# Mutations at the interface of a minibinder and an ArsR/SmtB family regulator

The target was an ArsR/SmtB family metalloregulatory transcription factor from Alphaproteobacteria: MKQTVFFQVLSDETRLRAISLMADEGELCVCELVHALGLSQPKISRHMASMREAGVLVQRRHAQWMFYRIDPALPDWQARAIQAAIDGTRDEAIIRRDKACLKAMKNRPERCSAA

The starting design was a 69-residue minibinder: LPGLEELAEELGFFSAEDAEVALYDWYYLHFAEGAEEAVRLTEKDFADPKNMQVFIDYWKRESAKDALQ

The two are predicted to dock like this:
Amino acid sequence: MKQTVFFQVLSDETRLRAISLMADEGELCVCELVHALGLSQPKISRHMASMREAGVLVQRRHAQWMFYRIDPALPDWQARAIQAAIDGTRDEAIIRRDKACLKAMKNRPERCSAA
Amino acid sequence: LPGLEELAEELGFFSAEDAEVALYDWYYLHFAEGAEEAVRLTEKDFADPKNMQVFIDYWKRESAKDALQ
């Protein structure tokens, strides 16, 4: 059943942490997720690929960077489920720590050229 | 890059694109940091088996540590 594949995306701590950060920031690259989550690059890269294959994330290349974001074209029920997961975990200590760590990060990749 | 499909299979990705993304992300995590001059690696640099083997060794080492968790 396709719905269980989607809910499996939300049933992992690492993926929930990444989703919460991307919802907050709009887009993130693997280097930012490695820094904020404190996890290995292979682990982060595999989670990003898995979420993209499940249809939850889309990616865009800018310069040498690949940026990931929550797919804005998700079915409404999936978008609502993601928002509920974010809302339900917002006050967890680890989620707060991840956001603070990302905010303190130096030399973050540029998202686009100045207009 | 030649060998991207083989790399994808080696690393456990479905697509050559995912493997390529992982390779460039690794480069920017480990080689671009602190560089005095920004240097973009070319396909020629990754065609050298020695450079590709450094990445594969890193990936396998870190994945093995993750599996112990």

Binder helix 2 lay across target Val30, Cys31, Val34 and Gln41 and reached the strand bearing target Trp65 and Met66. Binder helix 4 covered target Pro42 and its neighbours, while binder Asp18 formed a salt bridge with target Arg52.

All structures and effects described here are computed predictions, plausible but untested by experiment. Each mutant was built on and compared with the template, meaning the best design up to that point. Residues belong to the binder unless marked as the target's.

## Helices 2 and 4

The first mutant combined Y58Q and E62W, replacing two helix 4 residues that rested on target Pro42. The pair seemed unfavorable to predicted binding. The binder could no longer be placed reliably, perhaps because the packing around the proline was disturbed, although neither mutation could be blamed alone.

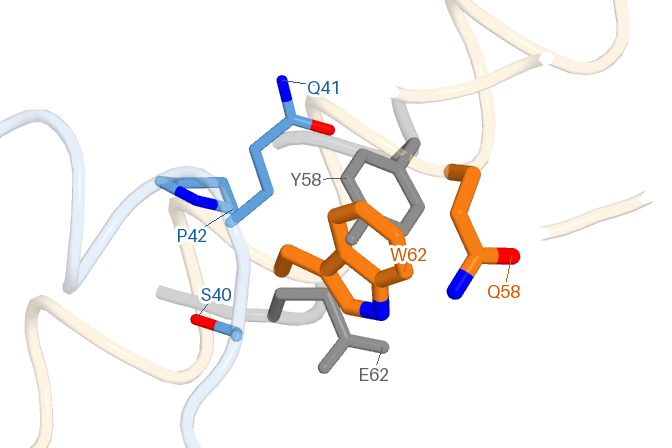
Y58Q and E62W near target Ser40, Gln41 and Pro42, with old side chains in gray, new ones in orange and target residues in blue. The close-ups each come from a single predicted structure, whose polar contacts are dashed; a bond that most other predictions lack is treated as absent in the text.

V21M lengthened a helix 2 side chain that touched target Met66. This variant was predicted to bind no differently from the template and was not kept. Methionine reached target Arg52, Gln59 and Tyr68 instead, apparently trading one packing arrangement for another.

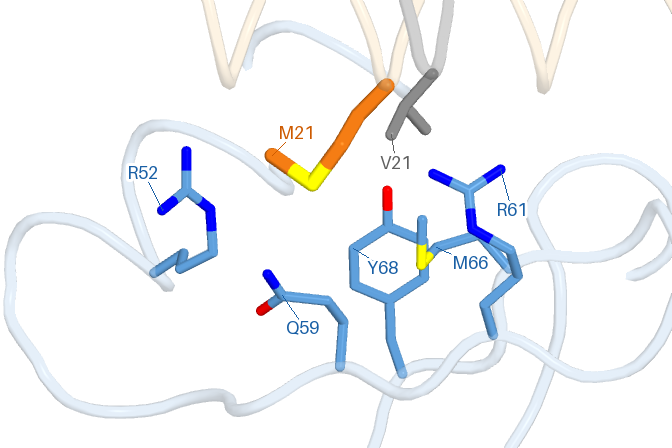
V21M among target Arg52, Gln59, Met66 and Tyr68.

Y58I exchanged the ring lying against target Pro42 for a branched aliphatic group. Modelled binding was looser, and no dependable pose emerged. Aromatic rings stack well on proline, which isoleucine may have been unable to mimic.

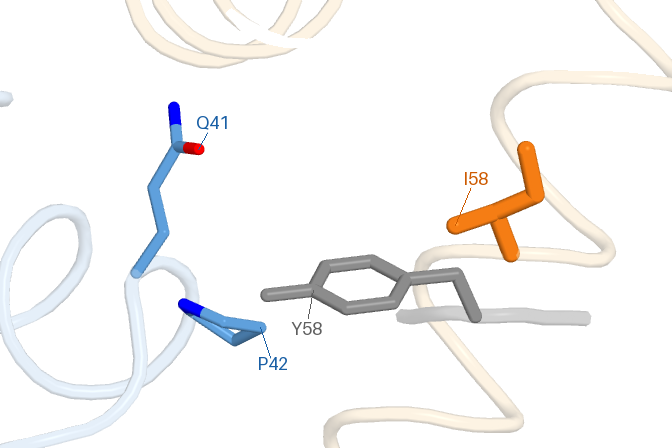
Y58I beside target Gln41 and Pro42.

W26H and W59V removed two tryptophans: Trp26 grazed target Gln41, and Trp59 packed against target Pro42, Ser45 and Arg46. The computed verdict was worse, with the binding geometry unresolved. Valine probably covered less of the target helix, but its effect was not isolated.

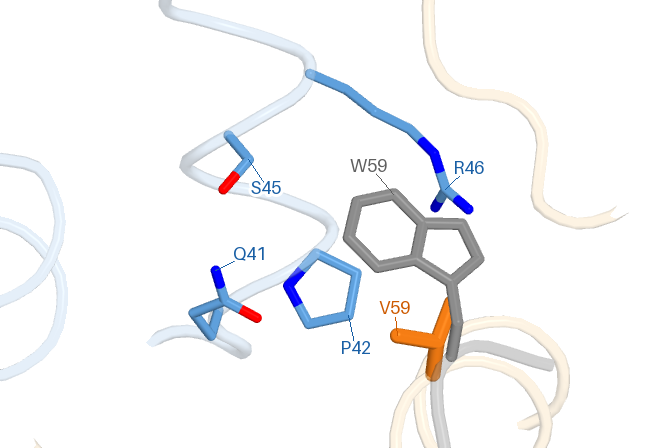
W59V facing target Gln41, Pro42, Ser45 and Arg46.

Y28P and D66N replaced a tyrosine lying on target Gln64 and Trp65 and an aspartate that hydrogen-bonded to target Ser40 and touched target Lys43. The mutant was predicted to grip less firmly and had no well-defined placement. Proline may have distorted helix 2, while asparagine removed a charge beside a basic patch.

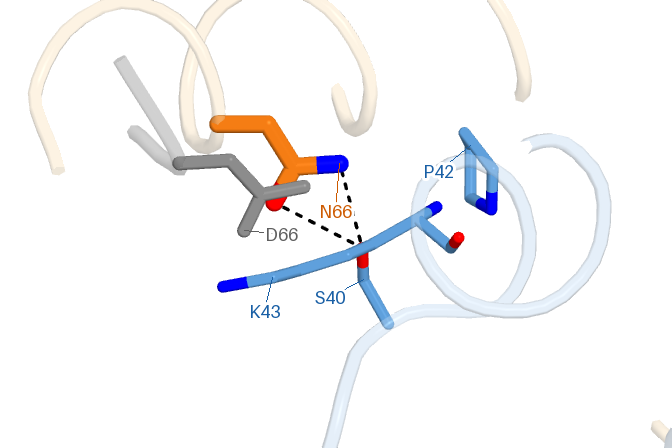
D66N near target Ser40, Pro42 and Lys43.

W26Q changed only the tryptophan that brushed target Gln41. It appeared unfavorable to modelled binding and left the pose uncertain. So light a contact did not explain the loss; the ring may have supported the binder's own fold.

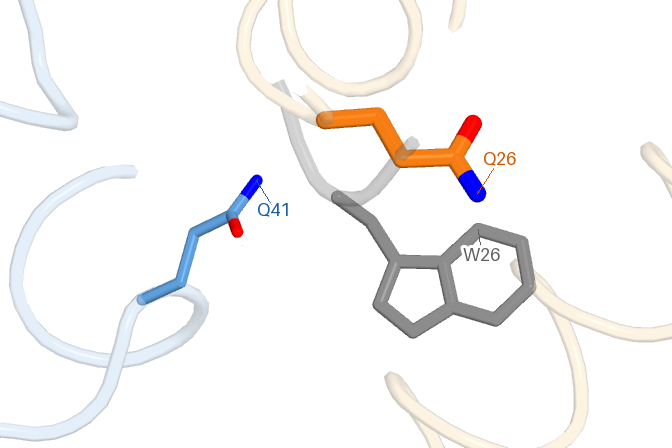
W26Q next to target Gln41.

L29F enlarged a helix 2 residue seated on target Cys31, Val34 and Gln41. This variant was a stronger predicted binder and became the template. Phenylalanine kept the first two contacts, while Tyr28 gained packing on target Cys31 and a hydrogen bond to the backbone of target Asn107, suggesting a partly indirect benefit.

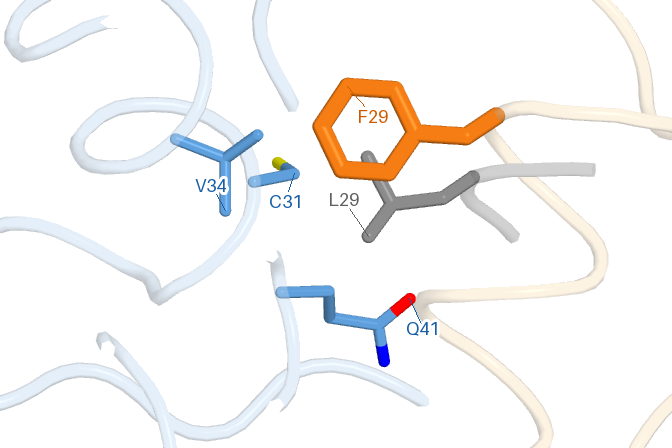
L29F against target Cys31, Val34 and Gln41.

D25R and S63A altered an aspartate in light contact with target Val30, Gln41 and Trp65 and a serine hydrogen-bonded to target Arg46. Binding was computed to be far looser, with no trustworthy pose. A long, positive arginine may have fitted poorly at position 25, and alanine lacked the serine's hydroxyl.

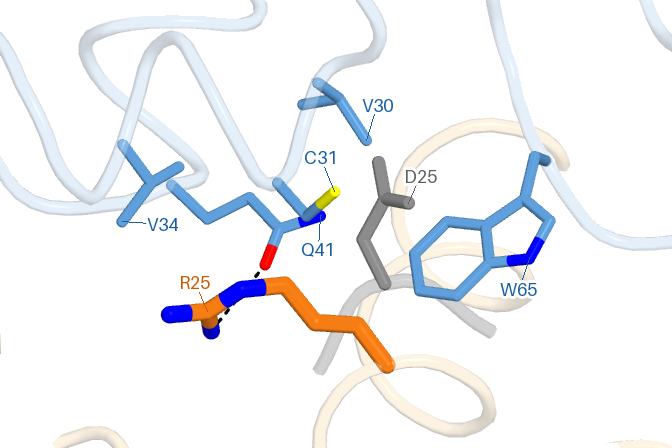
D25R among target Val30, Cys31, Gln41 and Trp65.

## The loops and adjoining helices

G34S added a side chain at a loop position with no persistent target contact. The prediction showed no real difference, and glycine was retained. Serine touched target Asn107, but this peripheral contact apparently added little.

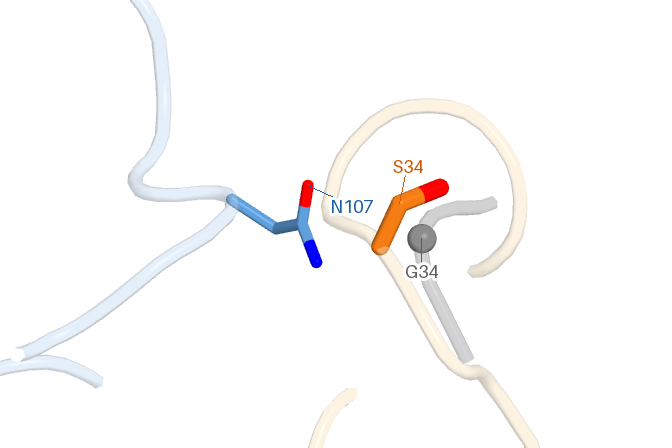
G34S beside target Asn107.

L11Q and V21M changed a helix 1 leucine that skimmed target Arg46 and the valine on target Met66. The mutant was expected to hold the target less firmly. Gln11 hydrogen-bonded to target Arg46 and Met21 met target Arg52 and Gln59, but the pose shifted and Glu20 lost its salt bridge to target Arg61. V21M had been neutral on an earlier template, so L11Q or the combination may have been responsible.

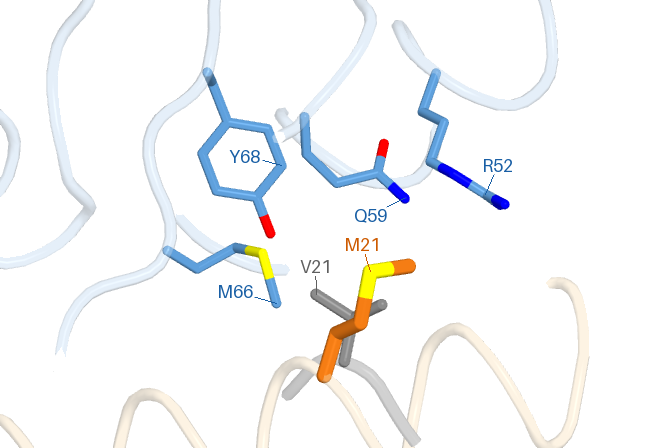
V21M near target Arg52, Gln59, Met66 and Tyr68, with the old binder laid onto the new pose.

V39A in helix 3 and R61E in helix 4 changed residues that made no lasting contact with the target. Together they seemed favorable to predicted binding, and both were carried forward. Ala39 lightly touched target Gln64, Ala35 gained packing on target Pro109, and Glu61 stayed clear of the interface. A smaller residue may have let helix 3 settle closer, or added negative charge may have suited the basic site.

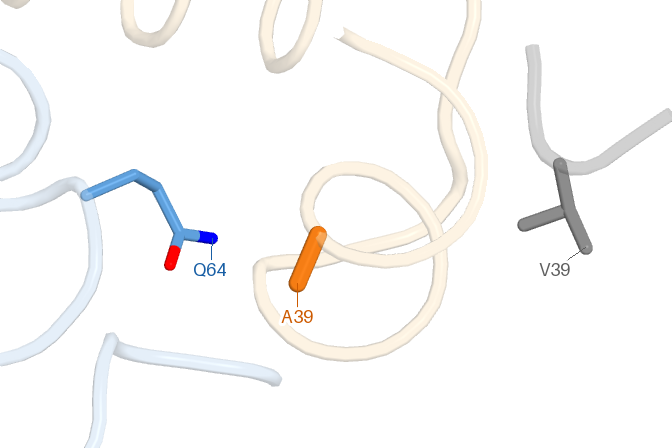
V39A near target Gln64, with the old binder superimposed on the new pose.

F29L restored leucine where phenylalanine rested on target Cys31 and Val34. The revertant was modelled as a stronger binder and became the template. Leucine regained target Gln41, and Asp25 packed against target Cys31. Since the opposite exchange had helped earlier, the preference here probably depended on the surrounding sequence.

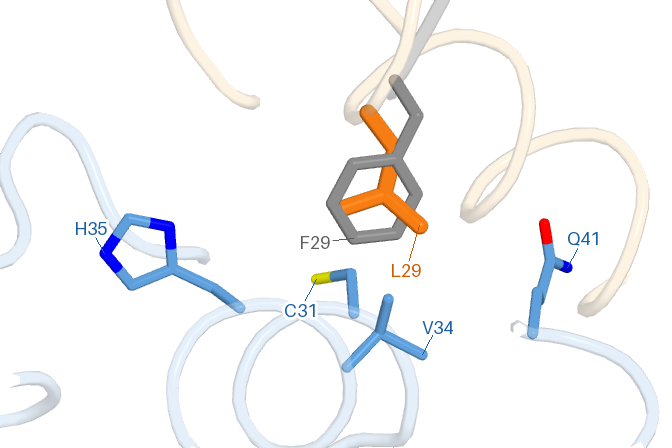
F29L against target Cys31, Val34, His35 and Gln41.

F14E and D45Y replaced a loop phenylalanine lying on target Ala49 and Glu53 and a helix 3 aspartate without a stable target contact. Predicted binding was tighter, and both mutations were kept. Glu14 formed a salt bridge with target Arg52, despite the nearby like charge of target Glu53, while Tyr45 found no partner on the target. The salt bridge was the more evident explanation, though an indirect contribution from Tyr45 remained possible.

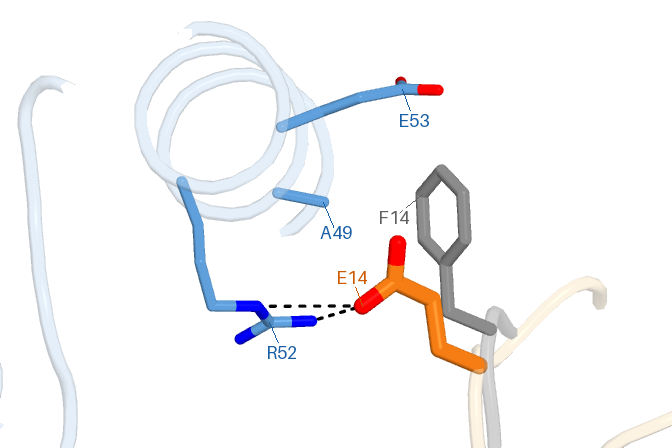
F14E near target Ala49, Arg52 and Glu53.

F13H and E33Q altered two loop residues: Phe13 grazed target Ser45, and Glu33 bonded through its backbone to target Asn107. The computed result was about the same, and neither was adopted. Both contacts persisted, consistent with little reliance on these side chains.

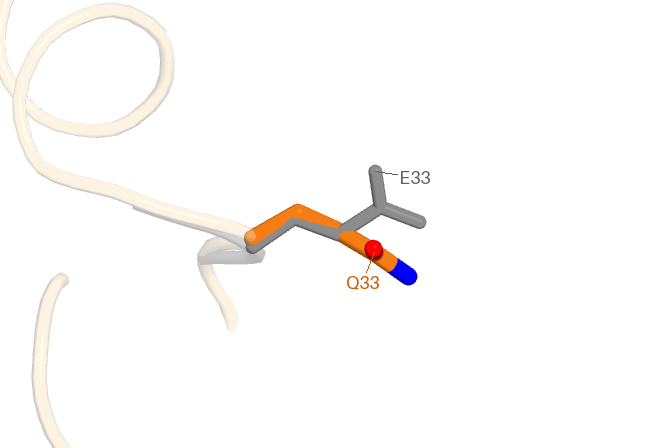
E33Q, with no target residue close enough to be drawn.

A35Q was paired with Y58T. Ala35 packed against target Trp65, Arg108 and Pro109 and shared a backbone hydrogen bond with target Asn107; Tyr58 lay on target Gln41 and Pro42. The mutant was predicted to grip about as firmly and was not kept. Gln35 preserved the alanine's contacts, whereas Thr58 lost touch with the target. New contacts, including Tyr28 on target Pro109, may have compensated, so the ring at 58 was not always essential.

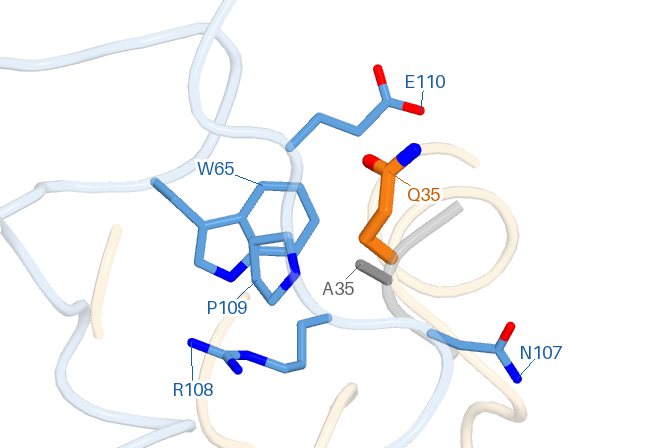
A35Q among target Trp65, Asn107, Arg108 and Pro109.

## The middle of helix 2 and the face of helix 4

Y24K and D25N replaced a tyrosine on target Gln64 and Trp65 and an aspartate on target Val30 and Cys31. The pair appeared strongly unfavorable to computed binding. Both new residues kept those partners and added hydrogen bonds, but Glu20 and Val21 lost contact with target Arg61, and Glu17 with target Met66. The shift toward positive charge may have been costly near that arginine.

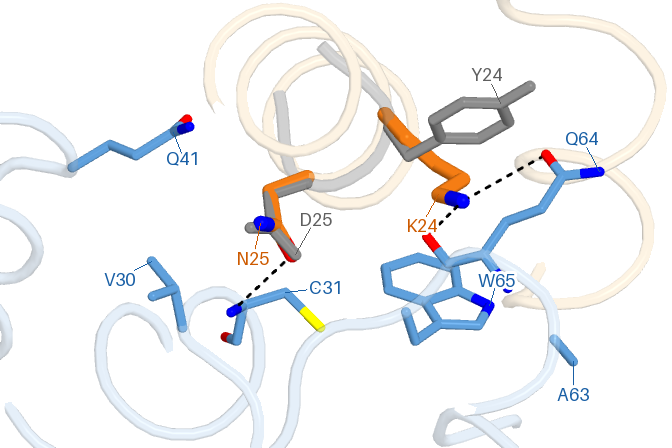
Y24K and D25N near target Val30, Cys31, Gln64 and Trp65.

W26L and S63W changed residues with only glancing contacts, Trp26 to target Gln41 and Ser63 to target Pro42 and Arg46. This variant was a weaker predicted binder. Trp63 packed against target Arg46 and Asp66 gained a salt bridge to target Lys43, but hydrogen bonds to target Ser40 and Lys43 were lost. Added bulk may have displaced the end of helix 4, and losing the ring at 26 may also have mattered.

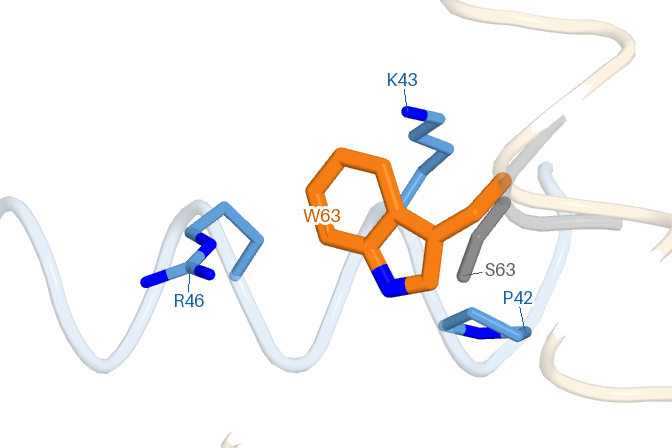
S63W facing target Pro42, Lys43 and Arg46.

D25R and Y58F altered the aspartate on target Val30 and Cys31 and the tyrosine on target Gln41 and Pro42. Modelled binding was far looser, and the binder had no reliable placement. Phenylalanine preserved the ring, and both mutants containing D25R fared very poorly, making arginine the likelier cause, although it was never tested alone.

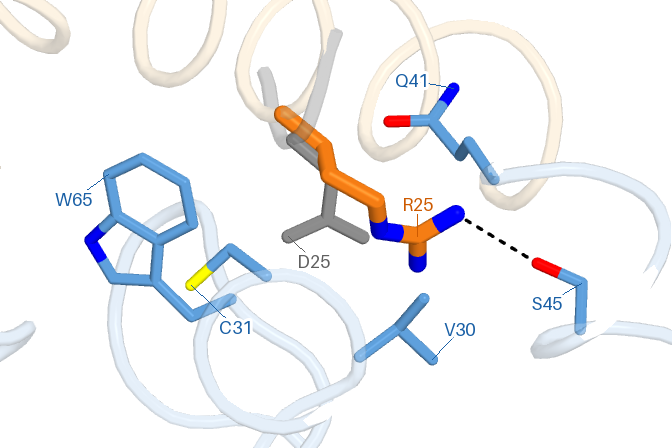
D25R near target Val30, Cys31, Gln41, Ser45 and Trp65.

D25E and W26Y lengthened the acid on target Val30 and Cys31 and changed the ring beside target Gln41. The prediction was essentially unchanged, and the template stood. Glu25 hydrogen-bonded to the backbone of target Val30 and reached target Trp65, while Tyr28 and Asp66 lost hydrogen bonds. Retaining an acid and an aromatic ring probably made the pair tolerable.

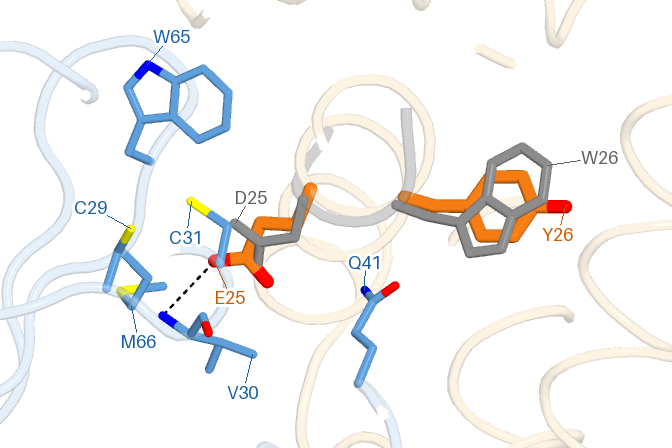
D25E and W26Y among target Val30, Cys31, Gln41 and Trp65.

## The whole interface

The best design carried F14E, V39A, D45Y and R61E, had a confidently modelled interface and was predicted to bind far better than the start: LPGLEELAEELGFESAEDAEVALYDWYYLHFAEGAEEAARLTEKYFADPKNMQVFIDYWKEESAKDALQ

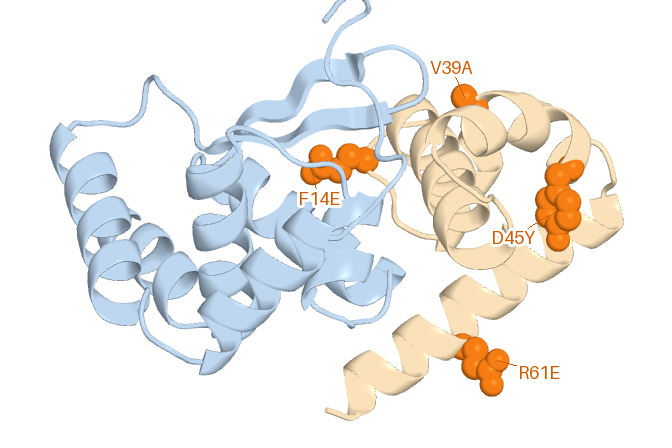
The final complex, with the target in pale blue, the binder in pale orange and side chains that differ from the start as orange spheres.

The predictions favored acidic side chains facing the target's basic ones: Glu14 and Asp18 at target Arg52, Glu17 and Glu20 at target Arg61, and Asp66 at target Lys43 and Arg46. Helix 2 supplied the central packing, with Val21, Tyr24 and Tyr28 around target Trp65 and a hydrophobic residue at 29, leucine or phenylalanine according to context, on target Cys31 and Val34. Alanines at 35, 38 and 39 lay close to target Gln64, Trp65 and Pro109, although position 35 also accepted glutamine. Trp59, Glu62 and, less strictly, Tyr58 covered target Pro42.

The predictions also favored an acid at 25 and a large aromatic ring at 26. Mostly on the evidence of paired mutations, they disfavored positive charge at 24 or 25, proline within helix 2, a small residue at 59 and bulk at 63. Extra hydrogen bonds brought no predicted gain in mutants that lost the Glu20 salt bridge to target Arg61.